# Design review: an antibody Fv against a Lokiarchaeota UPF0033 protein

The binder covered a surface of helices and adjoining loops on the UPF0033 domain-containing protein from Candidatus Lokiarchaeota. Leucine, valine and aromatic side chains lay there alongside polar and charged residues.

Target sequence: MSIENLLHYKNMVIRKIDIKGQLCPLTFVYTKLALEELNKDDLLEVELDFLPAIKNIPENCKRQGLAELVEVRELNKNRDIYELVLKKL

Starting Fv: VH: EVKLVESGGGLVQPGGSLKLSCATSGFNVGDADLYWVRQNSEKRLEWVAFIIGKRDASFYADIVKGRFTISRDNAKNTLYLQMSRLKSEDTAMYYCTRLLTYYDEEISEYGLKIDWGQGTLVTVSA VL: DIQMTQTTSSLSASLGDRVTISCRASQDIWDMLNWYQQKPDGTVKLLIFYASNLESGVPSRFSGSGSGTDYSLTISNLEQEDIATYFCQQAYDLHLTFGGGTKLEIL

In silico complex, binder last:
Amino acid sequence: MSIENLLHYKNMVIRKIDIKGQLCPLTFVYTKLALEELNKDDLLEVELDFLPAIKNIPENCKRQGLAELVEVRELNKNRDIYELVLKKL
Amino acid sequence: EVKLVESGGGLVQPGGSLKLSCATSGFNVGDADLYWVRQNSEKRLEWVAFIIGKRDASFYADIVKGRFTISRDNAKNTLYLQMSRLKSEDTAMYYCTRLLTYYDEEISEYGLKIDWGQGTLVTVSA
Amino acid sequence: DIQMTQTTSSLSASLGDRVTISCRASQDIWDMLNWYQQKPDGTVKLLIFYASNLESGVPSRFSGSGSGTDYSLTISNLEQEDIATYFCQQAYDLHLTFGGGTKLEIL
């Protein structure tokens, strides 16, 4: 592990969940549960295939003060698979 | 065949306690996403609590937080609602419901099923 | 919480009619709107999920439409069995909320 990676590790944790096949509001429920296991500034990567959740999850996170959206990644456009990167607040 | 049968309702004084049961068949209660929903005398429906099937996590409406506890017994395939410090506004028909989401690969569409029990009446009266 | 409003509390119609029941949300709910039918005996079933998707086994004379904050349930060719109370419910927020219901009566 490099010095840069060690310093990053000390300040931030990255967690990943897979919620493909889930629909609203369960998409947000699983995201919320994962965020509640994290500390401030940790990152959560959320893989999903229910397109409305791309909007729903960040809006619910913002309204509840849980996290902010950092990035939306397109993992497989043909299969509608995306990843949200959320920073725990 | 999915079935949900509520029981345990009755007449109770304010400040009292009651434990509702929802006996289920046709699915595993431990894998299911389950809700308690209530309907008051004015016919208004309110969500009360839910428990998610793949995690041991539960969520509550603000009006019942700290007074009600949702739980399940996987061996008995039964969902429970423990109610404490009951108030007159808790008077309602209590329904147990199951939410099932799935993906139908034949039509490339998501599906949703929501199954309701028949309800059990809770009356909180002096 | 997201408030759901059904301004029409009761509605009378004749067999064969087309009726529309309205539901309004206090904020955009992105089509995460379900419709339920509660029969007079108290039994409840899902009719429409996510604004416009017809649940399996529900007659095609039922349909849902709308977006944003304004949603509608339409019943075409009204039948006697459609006597019921109809509730909308948002599924956008974890704290699920229901409209006040619209009772449908057949003249």

Every structure and outcome here was computed, and none was measured. The prefixes H: and L: mark the binder's heavy and light chains, and unprefixed residues belong to the target. Numbering is sequential along each chain.

## 1. H:I52T + H:F59L + L:Y50I + L:Y92K

With H:I52T + H:F59L + L:Y50I + L:Y92K, the binder was predicted to grip the target far worse than the starting design, which remained the current lead. H:Ile52 and H:Phe59 had covered Val29 and Leu33, L:Tyr50 had hydrogen-bonded to the Cys24 backbone, and L:Tyr92 to Asn56 and Glu59. The variant could not be placed reliably on the target, and no single mutation could be blamed.

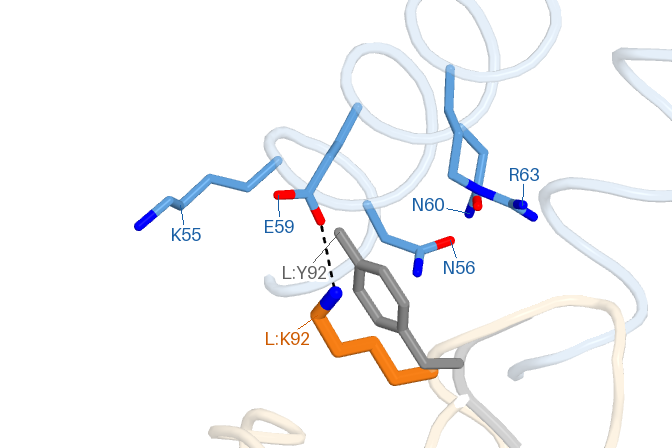
L:Y92K, with the old side chain gray, the new one orange, and target residues including Asn56 and Glu59 blue. Here and below, any dashes link polar atoms that lie close in one sampled model; the text goes by what most predictions agree on, which may be fewer bonds.

## 2. H:G111M

With H:G111M, the binder appeared in the model to bind about as tightly, and the mutation was dropped. H:Gly111 in CDR-H3 had only grazed Leu23. Methionine found no lasting partner, so its bulk apparently added nothing useful.

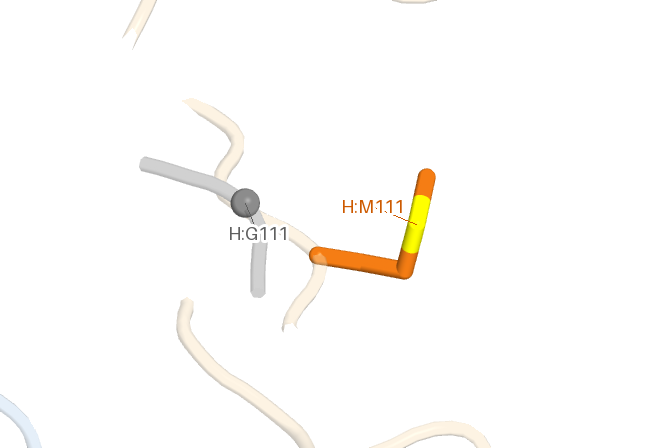
H:G111M, with no target residue near enough to draw.

## 3. H:T101E

Swapped into the current lead, H:T101E left predicted binding essentially unaltered and was not kept. Threonine in CDR-H3 had rested against Leu23, while glutamate also reached Gln22 and Leu26 and hydrogen-bonded to the Leu23 backbone. Packing lost elsewhere against Leu33 and Phe50, or the cost of partly burying a charge, may have offset those gains.

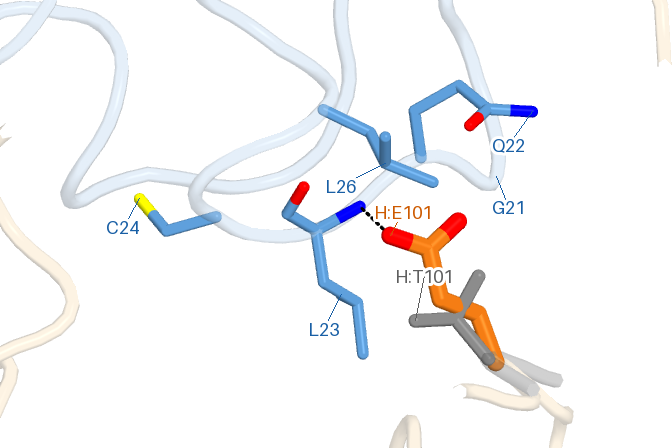
H:T101E beside Gln22, Leu23 and Leu26.

## 4. L:Y92W

L:Y92W was predicted to bind more tightly and became the current lead. Tryptophan in CDR-L3 kept the backbone hydrogen bond to Asn56 and traded tyrosine's bond to Glu59 for packing across Lys55, Asn56 and Glu59. The larger ring probably suited this helix because even charged side chains offer hydrocarbon stems to lie against.

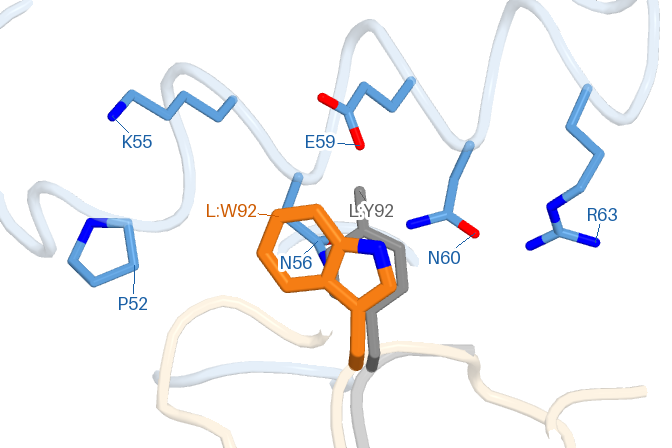
L:Y92W beside Lys55, Asn56 and Glu59.

## 5. H:T101Q

The H:T101Q variant's predicted engagement with the target strengthened, making it the current lead. Glutamine retained the Leu23 packing and added hydrogen bonds to Gln22 and the Leu23 backbone. Glutamate had offered similar reach without a benefit, which suggested that this loop preferred a neutral amide able to donate as well as accept hydrogen bonds.

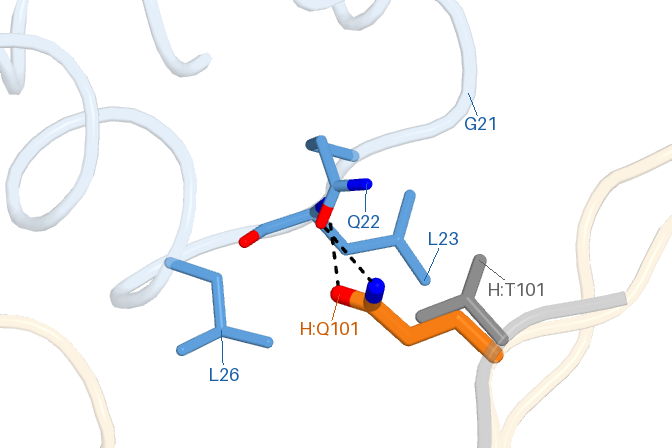
H:T101Q beside Gln22 and Leu23.

## 6. H:A57K + H:Y110D + L:Y50S

With H:A57K + H:Y110D + L:Y50S, the modelled grip was far worse, and the variant was rejected. H:Lys57 met Leu33 as alanine had. H:Asp110, however, lost tyrosine's packing around Gly21 and Leu23 and its hydrogen bond to Asp49, while L:Ser50 lost the Cys24 backbone bond and only brushed Phe50. Removing both rings and setting an acid near Asp49 could each have contributed.

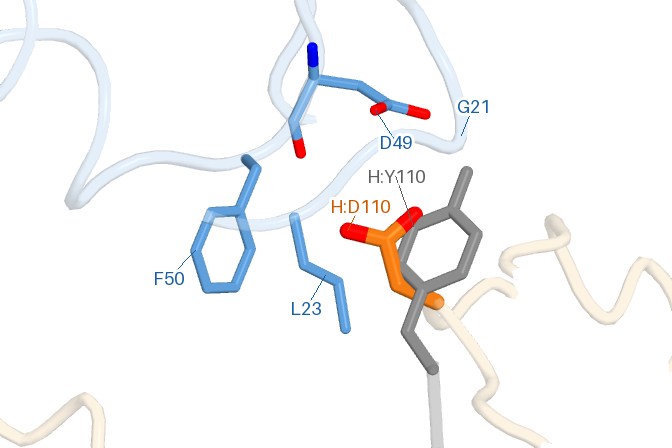
H:Y110D beside Gly21, Leu23, Asp49 and Phe50.

## 7. H:Y110Q

With H:Y110Q, the binder was predicted to bind less tightly, so tyrosine stayed. Glutamine still lay against Leu23 but lost the Gly21 and Asp49 contacts, including the hydrogen bond. Because even a neutral replacement carried a cost, tyrosine's broad ring and distant hydroxyl probably mattered in themselves.

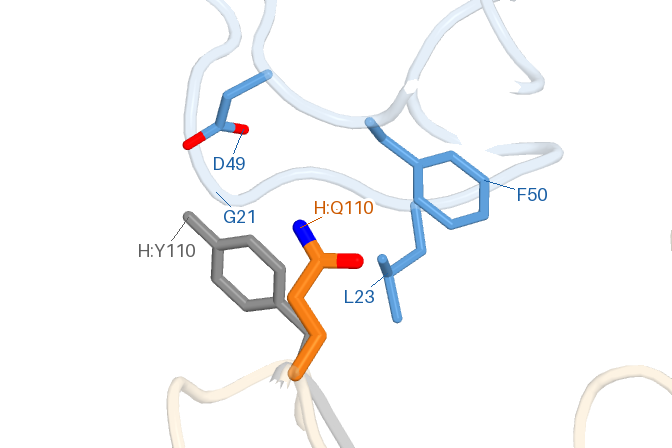
H:Y110Q beside Gly21, Leu23 and Asp49.

## 8. H:I52Y + H:G111T + L:L96P

Introduced into the current lead, H:I52Y + H:G111T + L:L96P greatly impaired predicted binding and was discarded. H:Tyr52 added Leu26 and Leu33 to isoleucine's contacts with Val29 and Tyr30, but H:Phe59 came off Val29. H:Thr111 stayed marginal, and L:Pro96 lost leucine's faint contact with Pro25. Crowding in CDR-H2 or proline strain in CDR-L3 was plausible, though neither was isolated.

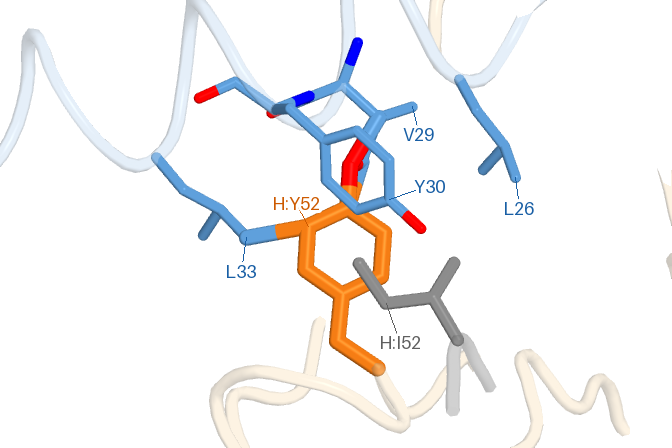
H:I52Y beside Leu26, Val29, Tyr30 and Leu33.

## 9. H:Q101P + L:W30D + L:D93N

H:Q101P + L:W30D + L:D93N was computed to bind far more loosely than the current lead and was dropped. Proline, which cannot donate a hydrogen bond, kept the Leu23 packing but lost glutamine's bonds to Gln22 and the Leu23 backbone. L:Asn93 gave up the salt bridge to Arg63, and L:Asp30, like the tryptophan before it, only skimmed the target. The lost polar contacts offered a likely explanation.

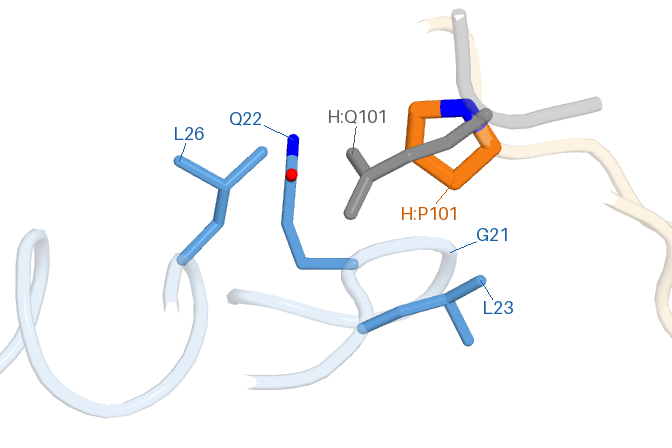
H:Q101P beside Gln22, Leu23 and Leu26.

## 10. H:F50I + H:F59Y + H:L112F + L:A91Y

Predicted engagement weakened with H:F50I + H:F59Y + H:L112F + L:A91Y, and the current lead stood. Both CDR-H2 phenylalanines had covered Val29, whereas H:Ile50 merely grazed Leu26 and H:Tyr59 held only Lys32. H:Phe112 and L:Tyr91 gained packing around Leu23, apparently too little to make up for uncovering the hydrophobic helix face.

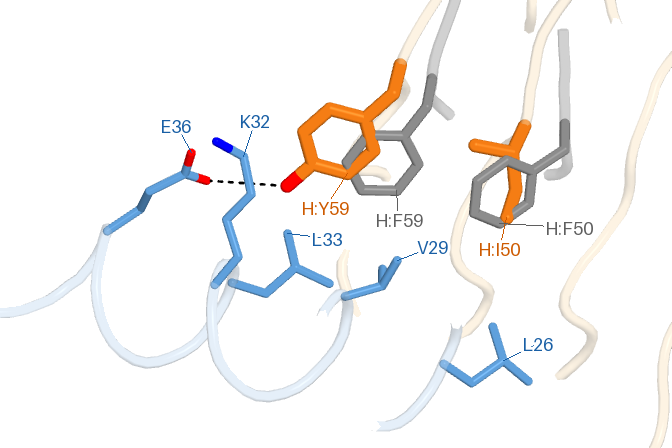
H:F59Y + H:F50I beside Leu26, Val29, Lys32 and Leu33.

## 11. H:E105S + L:W30D + L:D93N

With H:E105S + L:W30D + L:D93N, the binder was predicted to grip better and became the current lead. H:Glu105 had lacked a stable partner, but serine hydrogen-bonded to Asp49, perhaps because like charges no longer repelled. L:Asp30 formed a salt bridge with Lys55, while L:Asn93 again lost the one with Arg63.

Variant 9 had carried the same light-chain pair. The contrast pointed to harm from H:Q101P, help from H:E105S, or both, and left the pair's own effect unresolved.

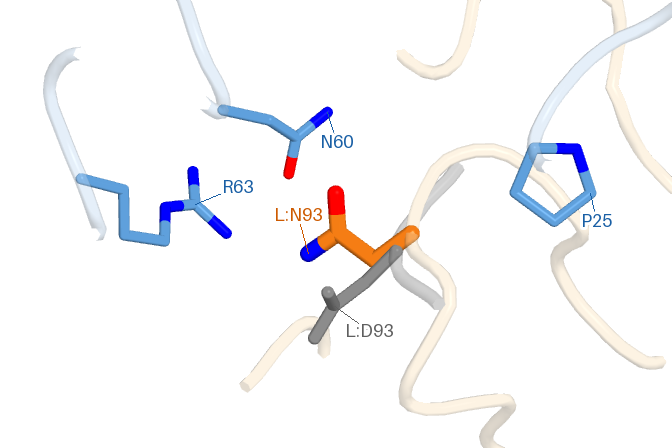
L:D93N beside Pro25, Asn60 and Arg63.

## 12. H:Q101M + H:Y110W + L:A91I

With H:Q101M + H:Y110W + L:A91I, modelled binding appeared far weaker, and the variant was set aside. Methionine kept glutamine's packing and reached Gln22, H:Trp110 exchanged Phe50 for Gly21, and L:Ile91 remained peripheral. Nearby, H:Leu99 left Leu26, and H:Tyr103 left Gly21 and Leu23. The mutations may have unsettled CDR-H3 despite making reasonable contacts themselves.

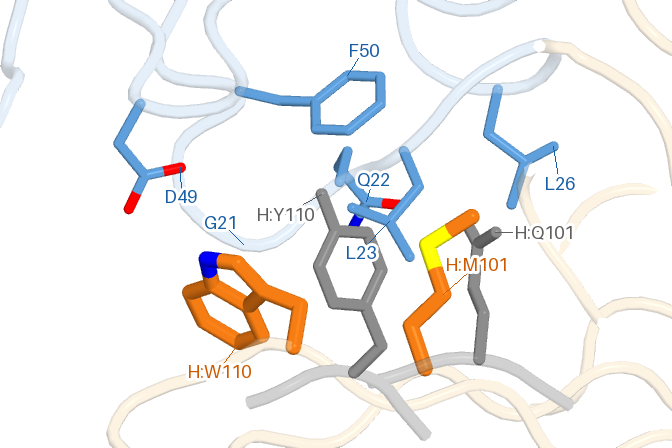
H:Q101M + H:Y110W beside Gly21, Gln22, Leu23 and Phe50.

## 13. H:I52V + H:G111Y + L:Y50G + L:A91D

Swapped in together, H:I52V + H:G111Y + L:Y50G + L:A91D boosted predicted binding, and this variant became the current lead. Contacts at the mutated sites did not explain it. H:Val52 kept Tyr30 but lost Val29, L:Gly50 lost Leu23 and Cys24, and H:Tyr111 and L:Asp91 hardly reached the target.

Elsewhere, H:Tyr102 settled against Gly21, H:Tyr103 formed a backbone-to-backbone hydrogen bond with it, and L:Leu94 met Pro25. The benefit may therefore have come from repositioned loops.

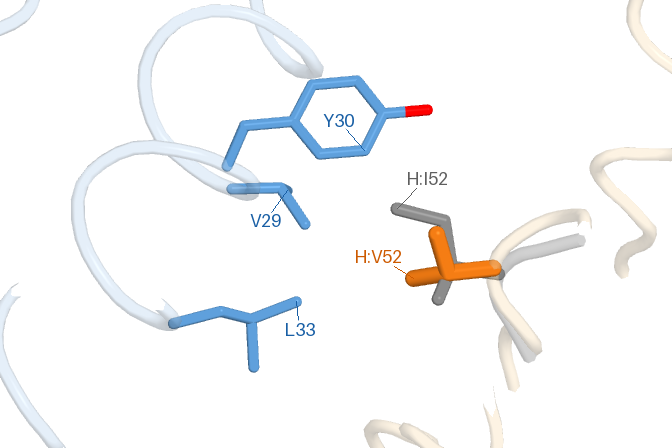
H:I52V beside Val29, Tyr30 and Leu33.

## 14. H:G53P + L:G50Y + L:L96M

H:G53P + L:G50Y + L:L96M gave looser predicted binding and was not carried forward. Restored L:Tyr50 packed against Leu23 and Phe50 and regained the Cys24 backbone bond, while L:Met96 stayed clear of the target. H:Pro53 brushed Tyr30 as H:Val52 lost it, and L:Asn93 lost a hydrogen bond to Asn60. Proline may have distorted CDR-H2, or tyrosine may no longer have suited its altered neighbors.

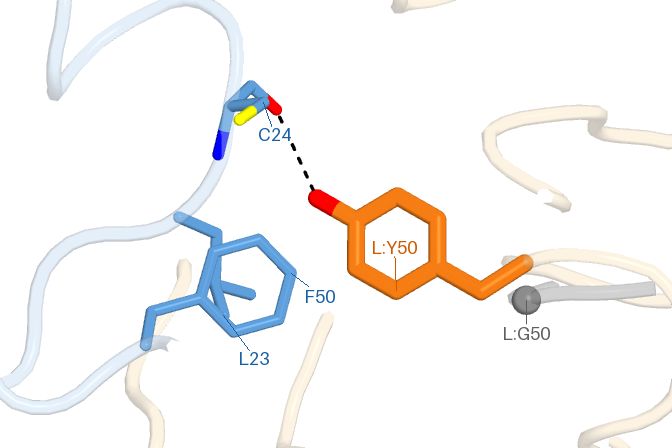
L:G50Y beside Leu23, Cys24 and Phe50.

## 15. H:R55K + H:S105R + L:W92N + L:L94F

Computed engagement fell sharply with H:R55K + H:S105R + L:W92N + L:L94F, and the variant was rejected. H:Arg105 formed salt bridges with Asp49 and Asp80, and L:Phe94 added Phe28 and Lys32. However, H:Lys55 lost Leu33, and L:Asn92 bonded to Asn56 without tryptophan's packing across Pro52, Lys55 and Asn56. A cost from losing that ring fitted variant 4, although the other mutations could have shared it.

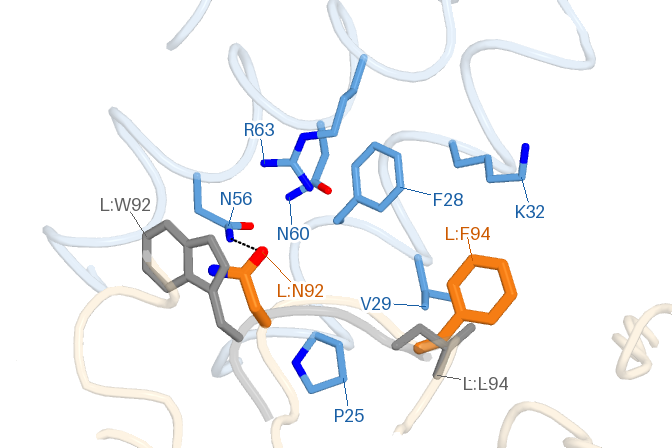
L:W92N + L:L94F beside Pro25, Phe28, Val29 and Asn56.

## 16. H:S108G

With H:S108G, the predicted grip was about the same, and serine was retained. Neither residue made sustained contact with the target, suggesting that this CDR-H3 side chain contributed little.

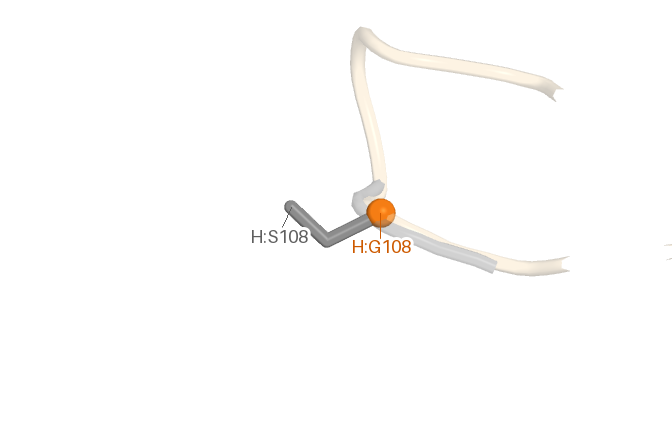
H:S108G, with no target residue close enough to show.

## 17. H:D33S + H:Y35F + H:L99G + H:Y111L

With H:D33S + H:Y35F + H:L99G + H:Y111L, the binder appeared in the model to bind far less tightly, and the current lead stayed. Of the replaced residues, only H:Leu99 had been firmly in contact, against Leu26. Glycine removed that packing, and H:Gln101 also lost Leu26 and its bond to Gln22. A gap over Leu26 was a plausible cause, though the other residues may have supported the loops.

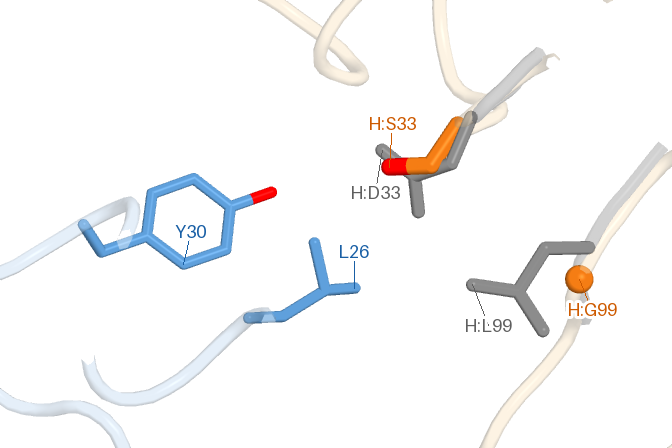
H:D33S + H:L99G beside Leu26 and Tyr30.

## 18. H:V52L + H:Y103R + L:D30N + L:M32L

Placed in the current lead, H:V52L + H:Y103R + L:D30N + L:M32L left predicted binding about level and was not adopted. H:Leu52 added Val29, L:Leu32 preserved packing against Cys24 and Phe50, and L:Asn30 eased off Pro52. H:Arg103 lost tyrosine's broad packing and Gly21 backbone bond. Gains elsewhere, including a salt bridge from H:Arg55 to Glu37, may have compensated.

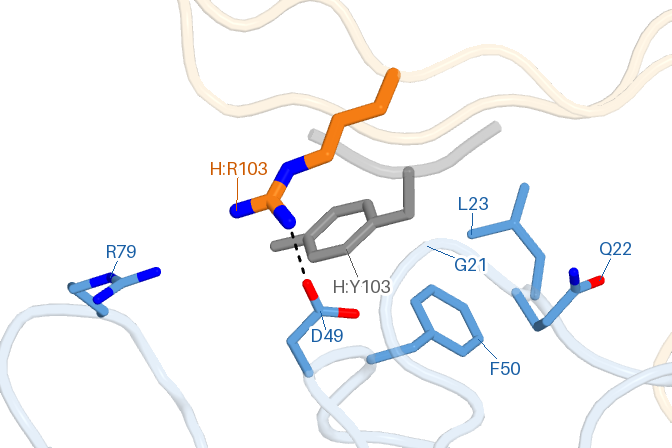
H:Y103R beside Gly21, Leu23, Asp49 and Arg79.

## The resulting design and the target's preferences

Variant 13 was the best overall, with a confidently modelled interface and far better predicted binding than the start. It carried H:I52V + H:T101Q + H:E105S + H:G111Y + L:W30D + L:Y50G + L:A91D + L:Y92W + L:D93N.

Final Fv: VH: EVKLVESGGGLVQPGGSLKLSCATSGFNVGDADLYWVRQNSEKRLEWVAFIVGKRDASFYADIVKGRFTISRDNAKNTLYLQMSRLKSEDTAMYYCTRLLQYYDSEISEYYLKIDWGQGTLVTVSA VL: DIQMTQTTSSLSASLGDRVTISCRASQDIDDMLNWYQQKPDGTVKLLIFGASNLESGVPSRFSGSGSGTDYSLTISNLEQEDIATYFCQQDWNLHLTFGGGTKLEIL

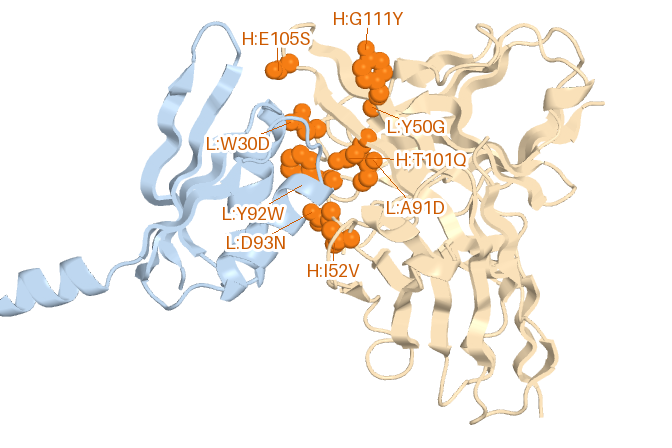
The final complex, with the target pale blue, the binder pale orange, and side chains that differ from the start as orange spheres.

The predictions most clearly favored three residues tested singly: the broad ring of L:Trp92 against Lys55 and Asn56, the neutral amide of H:Gln101 beside Gln22 and Leu23, and aromatic H:Tyr110 over Leu23. Combined mutations gave weaker support to a small polar residue, H:Ser105, beside Asp49. They also favored hydrophobic cover of Leu26, Val29, Tyr30 and Leu33, supplied by H:Phe50, H:Phe59, H:Leu99 and an aliphatic residue at H:52.

The predictions argued against trading H:Tyr110 for a smaller polar residue and, less directly, against uncovering that helix face, placing acids near Asp49, or putting proline into these loops. Extra contacts alone were an unreliable guide, and the favored designs paired hydrophobic cover of the helix with aromatic packing and neutral hydrogen bonds along the neighboring loops.